User: The target is helicase BlpT from Streptococcus halichoeri.

Target sequence: MEDKKFLETALQKISNFREAVLNDIPDSMDKRKLLGYIDDAISGLKSSKKINNKTFINLERFYQSSSMLIGLSTLRLEGVCYITWRDYDKFHFDHVKPNLKLYGNVFLM

Starting binder: SDEELLKIFMRRVLQGRANGFAVVENIIAKARKEGKDYIEAYELYFKYRENYDDKELAEELEDLLLEIIRQ

Predicted structure:
Amino acid sequence: MEDKKFLETALQKISNFREAVLNDIPDSMDKRKLLGYIDDAISGLKSSKKINNKTFINLERFYQSSSMLIGLSTLRLEGVCYITWRDYDKFHFDHVKPNLKLYGNVFLM
Amino acid sequence: SDEELLKIFMRRVLQGRANGFAVVENIIAKARKEGKDYIEAYELYFKYRENYDDKELAEELEDLLLEIIRQ
């Protein structure tokens, strides 16, 4: 995937998730934490002009922090939040995980 | 502990609330790093990701992960 297309796609998918989180999840400390992870990822993508190892590492940090929070907290992802998170999760697994300079797709090692 | 985190994750899966897979991924990645037999759990995880409303698959995956943790 070309660098510009990758960055635009990642940014669009994370922004879609951000909008759904703002609209659909009741205010809470966990929502604030999640929005913090989201905003850091968006800021990093907007400041990037090219893909490099830092790009993938920053996206993986966002994924790990967000996925742990979603899986372990009382946050409920329903409707558009669910769809947009699933959409990013698939993008991350297909296009970010393989580029983390690990052998194959067996996660961070 | 990984076992406690897995219990929390599975409780939320069974309640229809969990959509974050990092707990499972981290257990599998650690098992690979430690030279444990992770392949069956890895393959079942990919299957579960495609059908994670399937609670039977989730419970089967939990069993494999617990065996890995307790090795």

Model: All the structures and effects discussed here come from computational prediction, not measurement.

User: What do the binder edits F21Y, V23A and E25D do?

Model: Computed binding goes down sharply. All three lie in helix 2, where F21's backbone hydrogen-bonds to target S67, V23 rests on target M68 and L72, and E25 pairs with target K97. Shortening the latter two may weaken those contacts, but the variant has no reliable placement to check.

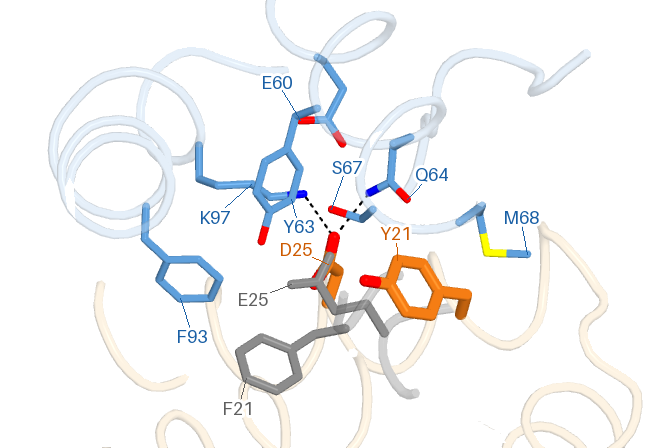
E25D and F21Y near target Y63, S67 and K97, with old side chains gray, new ones orange and target residues blue. Throughout, dashed lines are the polar contacts of just the one model drawn; the text goes by what most predictions agree on, which may be fewer bonds.

User: How about V23F, E25D and F46E?

Model: The calculation disfavors them, and the binding arrangement is uncertain. F23 may crowd target M68 and L72, while F46E puts a charge where helix 3 had a ring against target F93. The starting design remains the parent, the best so far, on which each step builds.

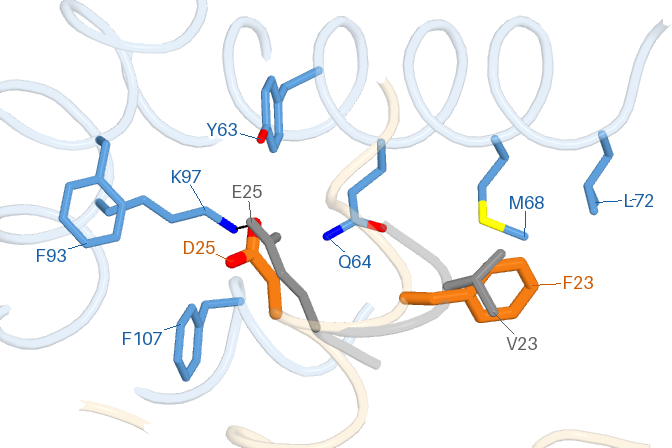
E25D and V23F near target M68, L72 and K97.

User: And R12Y, N19Q, N26I and R32H?

Model: The predicted effect is strongly negative. In the parent, R12 hydrogen-bonds to the target's S73 backbone, N19 lies against target L77 and Y82, and R32 meets target V106 and M109. Isoleucine cannot keep N26's side-chain hydrogen bonding to target Q64, though without a dependable model the cause stays open.

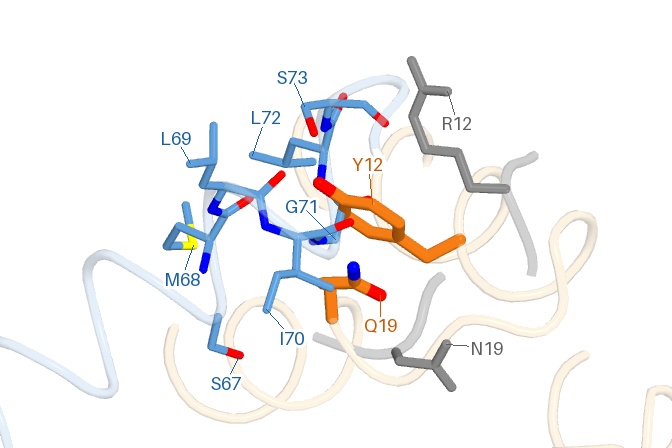
R12Y and N19Q, overlaid on the parent's pose, near target G71, L72 and S73.

User: What happens with I28V, Y42F, F46Y and R49D?

Model: This is expected to be a much weaker binder, with no settled position. The first three are conservative changes against target F107 and F93. R49D is more drastic, turning a salt bridge partner of target D89 into a like charge, so it is a plausible culprit.

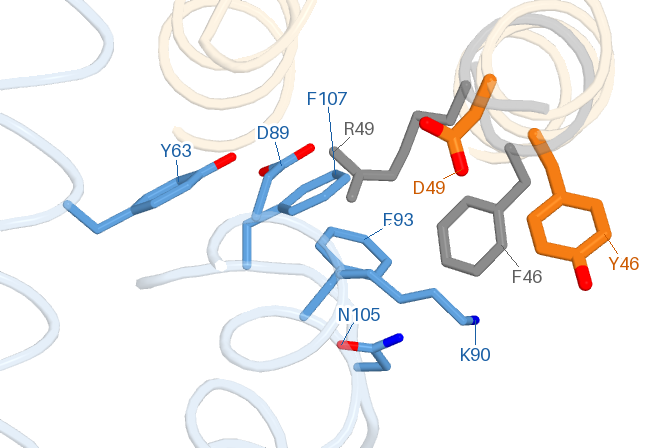
R49D and F46Y, overlaid on the parent's pose, near target D89 and F93.

User: What about R12N, I28L and Y52P?

Model: Computed binding rises greatly, and this becomes the parent. In helix 1, N12 gives up arginine's packing but hydrogen-bonds to the target backbone at G71 as well as S73, a role suited to a short amide. L28 loses target F107, and the loop residue P52 only grazes target Y82 and R86, where tyrosine packed. Elsewhere, binder F21 gains contact with target D89, and R49 a backbone hydrogen bond with target R86. Proline may stiffen its loop, but no edit can be credited alone.

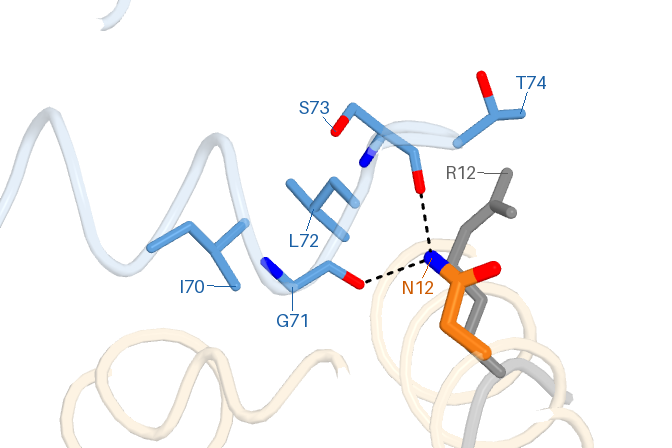
R12N near target G71, L72 and S73.

User: How do L5I, N19V, E25Q and R49S fare?

Model: They are heavily disfavored by the calculation, and the binder sits differently. I5 leaves target L72, V19 trades hydrogen bonds with target Y82 and W85 for contact with G71, and Q25 hydrogen-bonds to target D89. Neutral Q25 and S49 cannot keep the salt bridges to target K97 and D89, which may have held the parent's orientation.

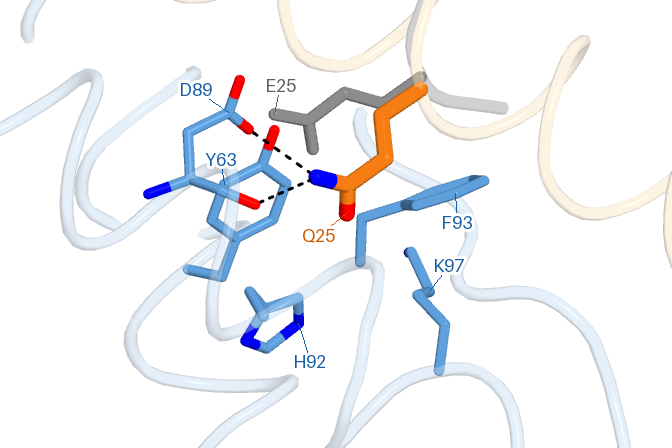
E25Q near target D89, F93 and K97, with the old binder overlaid on the new pose.

User: What comes of F9V, G20L, Y38F and Y42L?

Model: Predicted binding falls steeply, leaving no trustworthy pose. In the parent, F9 skims target G71 and L72, Y38 has no lasting contact, and Y42 rests on target L108. The loop residue G20 lies near target S67, I70 and G71, where leucine may not fit.

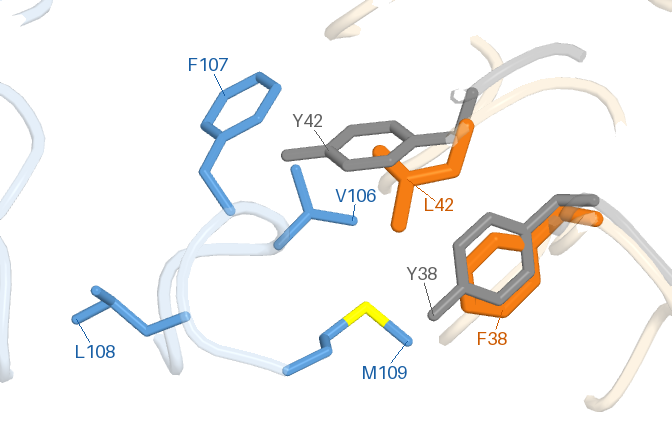
Y42L and Y38F near target F107, L108 and M109.

User: And L5Q, N19F, F46L and E59K?

Model: The predicted effect is positive, so all four edits carry forward into a new parent. F19 replaces a hydrogen bond to target Y82 with packing, keeping its backbone bond to target W85. Q5 still meets target L72, L46 keeps target F93 but loses F107, and K59, in helix 4, makes no steady contact. An aromatic ring plausibly suits Y82, though that edit is not isolated.

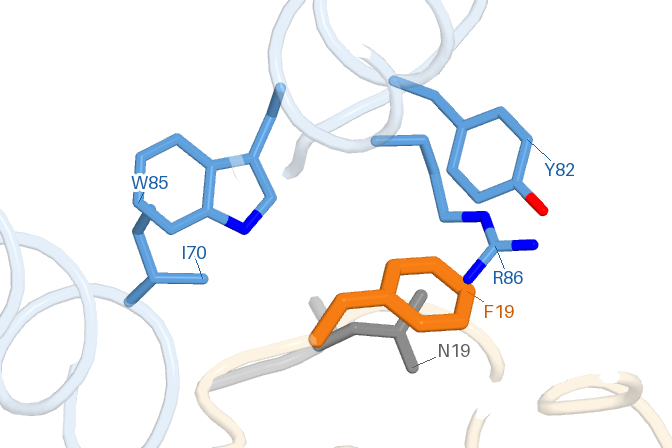
N19F near target Y82, W85 and R86.

User: What do G20N, F21V and E25F give?

Model: A far weaker binder is expected. N20 gains a hydrogen bond to the target's S67 backbone, but binder residues 21 and 22 lose their bonds to S67. V21 no longer reaches target D89, and F25 touches target K97 without a salt bridge. Binder N12 and V23 also lose target S73 and L72, suggesting the disturbance spreads.

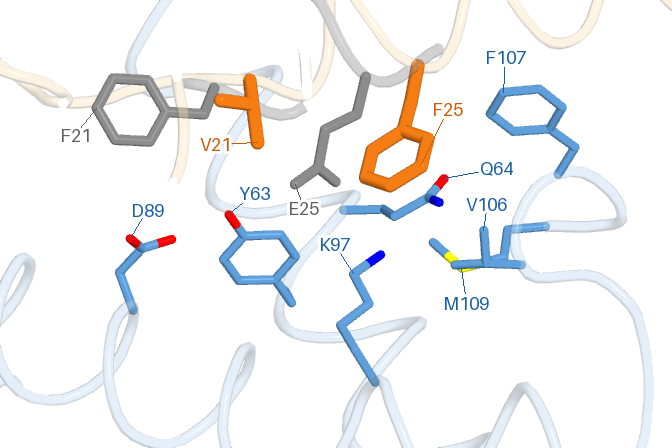
E25F and F21V near target Y63, D89, K97 and F107.

User: How about R17K, A18I, E25D and Y38I?

Model: Computed binding goes down. K17 moves off the like-charged target R76, I18 packs against target I70, and D25 keeps the salt bridge to target K97, all seemingly harmless. However, I38 loses target M109 and binder Y42 loses target F107, which may outweigh the new packing.

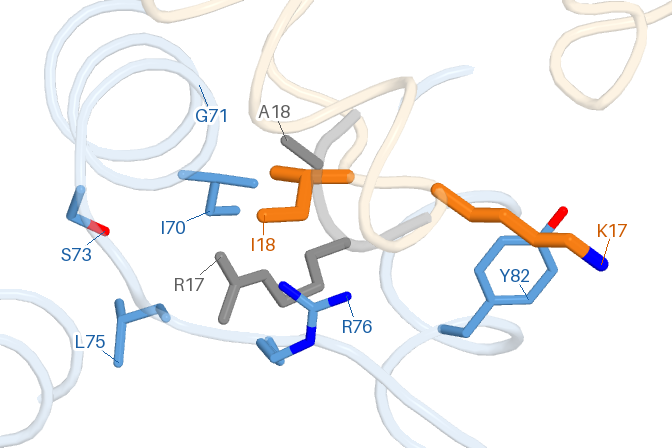
R17K and A18I near target I70 and R76.

User: What is the effect of R17W, G20I and F21R?

Model: It is predicted to be very negative, and the binder cannot be placed with confidence. Tryptophan replaces the arginine beside target R76, and a charge replaces the ring against target D89. Crowding at binder position 20 is again a possible cause.

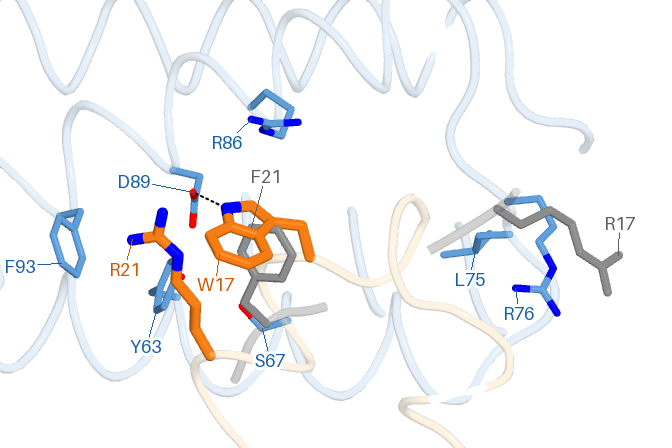
F21R and R17W near target S67, R76 and D89.

User: And R17G, G20A, L28F and R32K?

Model: These are disfavored by the calculation. G17 gives up target R76, F28 finds no stable partner, and K32 loses arginine's contact with target M109. A20 does pack against target S67 and I70, so a methyl group apparently fits, but the combination brings no benefit.

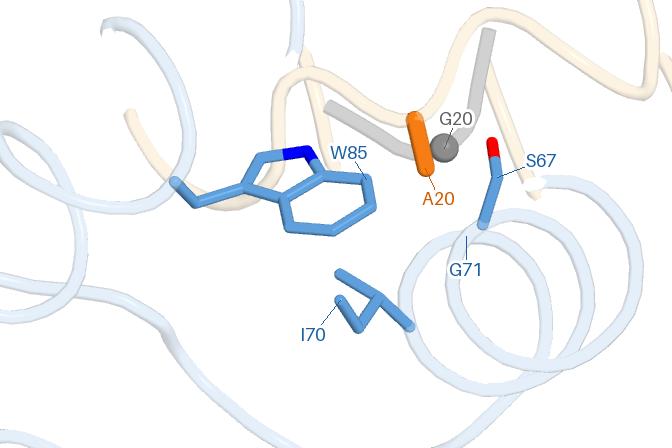
G20A near target S67, I70 and G71.

User: What about N12D, R17G, R32E and Y38M?

Model: Computed binding drops a long way. D12 loses the hydrogen bonds to target G71 and S73, perhaps because aspartate, unlike asparagine, cannot donate to backbone carbonyls. G17 and M38 lose target R76 and M109. E32 shifts from M109 to target V106 and F107, hydrogen-bonding to the latter's backbone.

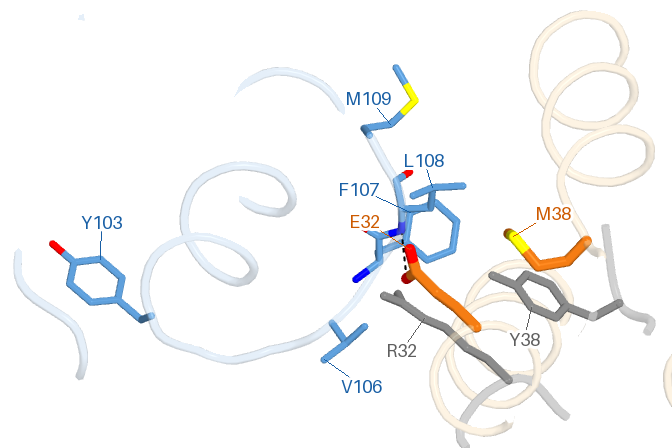
R32E and Y38M near target V106, F107 and M109.

User: How do F19M, A22Q and R49M turn out?

Model: The calculation strongly disfavors them and gives no firm pose. The edits remove the ring against target Y82 and the charge paired with target D89. Glutamine may also be too long for A22's place against target S67 and M68.

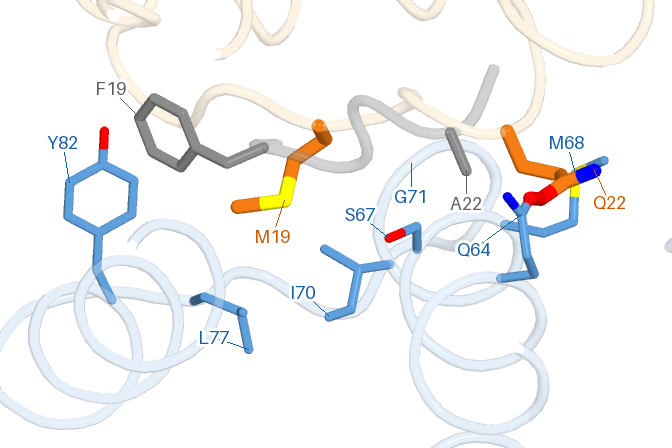
A22Q and F19M near target S67, M68 and Y82.

User: What happens with F9L, A29G, R32Y and Y42D?

Model: The variant is expected to bind more weakly. L9 packs on target G71 and G29 brushes target G104, but Y32 loses target M109, and D42 exchanges target F107 and M109 for L108. Aspartate probably suits this hydrophobic patch poorly, and glycine may loosen helix 2, where N26 loses its bond to target Q64.

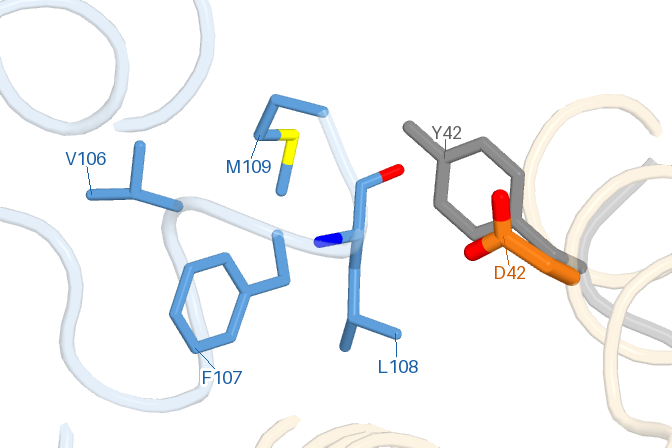
Y42D near target F107, L108 and M109.

User: And N26R, L28I, R32A and P52Y?

Model: The predicted effect is negative. Two edits restore starting residues: I28 regains target F107, and Y52 packs and hydrogen-bonds with target Y82 and R86. Meanwhile R26 swaps the hydrogen bond to target Q64 for contact with M68, and A32 loses target M109. Either those losses dominate or the restored contacts are not helpful.

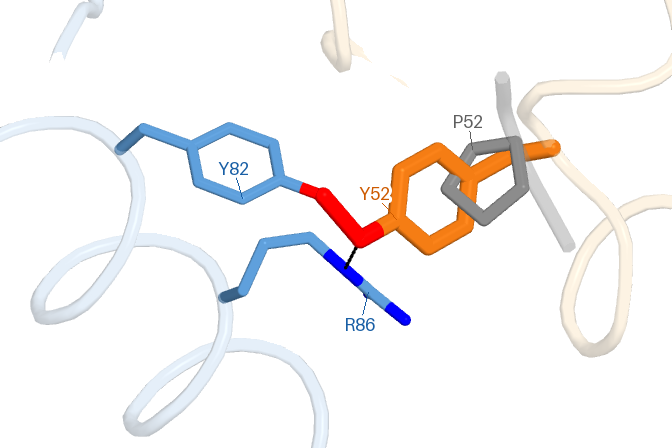
P52Y near target Y82 and R86.

User: What do Q5F, L28Y, Y38L and I39W do?

Model: Computed binding is much lower, with no credible placement. In the parent, Q5 meets target L72, Y38 and more lightly I39 touch target M109, and L28 has no steady partner. Three new aromatic rings might strain the binder's own packing, but the contacts do not explain the result.

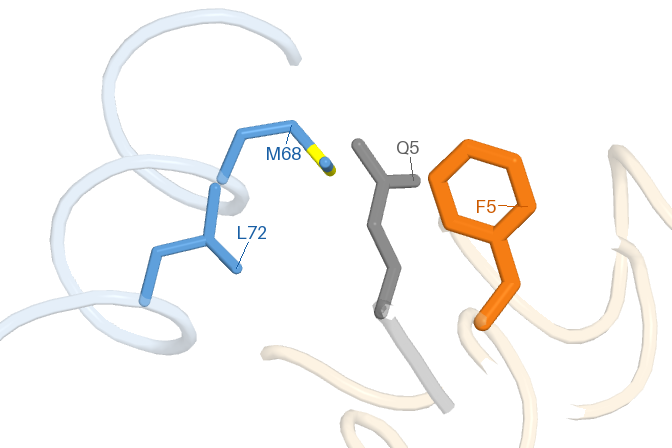
Q5F near target M68 and L72.

User: How about G20W, A22K and E25W?

Model: A much weaker binder is predicted, its position unresolved. Two small residues near target S67 become bulky, and the salt bridge to target K97 loses its acid. Both crowding and lost charge pairing could contribute.

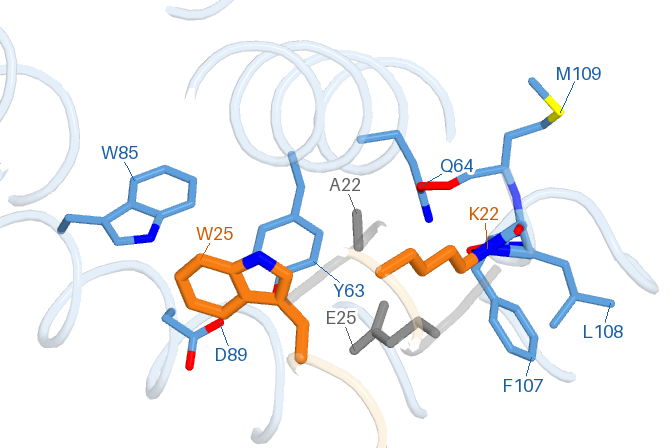
A22K and E25W near target Y63, Q64 and F107.

User: Which design is best overall, and what does this target want?

Model: The best is the parent carrying R12N, I28L and Y52P, followed by L5Q, N19F, F46L and E59K. Its modelled interface is confident, and it is expected to bind far more strongly than the start.

Final binder: SDEEQLKIFMRNVLQGRAFGFAVVENILAKARKEGKDYIEAYELYLKYRENPDDKELAKELEDLLLEIIRQ

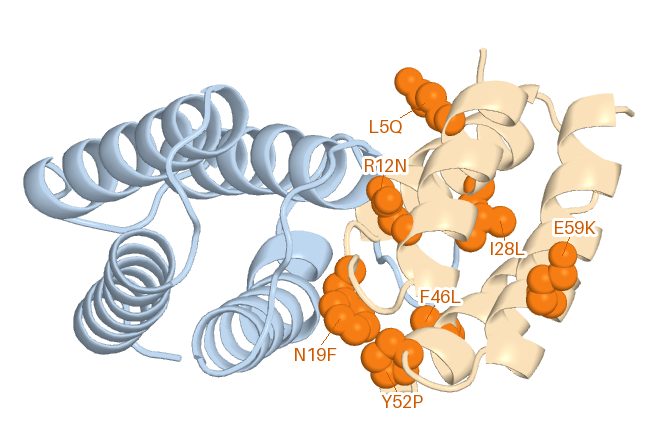
The final complex, with the target pale blue, the binder pale orange and side chains that differ from the start as orange spheres.

Because edits always come in groups, preferences at single positions are inferences. The predictions favor small binder residues at 20 and 22, with the backbone of 21 and 22 hydrogen-bonded to target S67. Around them, they favor F21 against target D89, V23 on target M68 and L72, and a ring at 19 against target Y82.

The favored polar contacts are amides at 12 and 26, for the target's G71 and S73 backbone and for Q64, glutamate at 25 for target K97, and arginine at 49 for target D89. Binder L46 covers target F93, while R32, Y38 and Y42 gather around target M109, with Y42 also on F107.

The calculations argue against bulk at 20 or 22, acids at 12, 42 or 49, and giving up either salt bridge.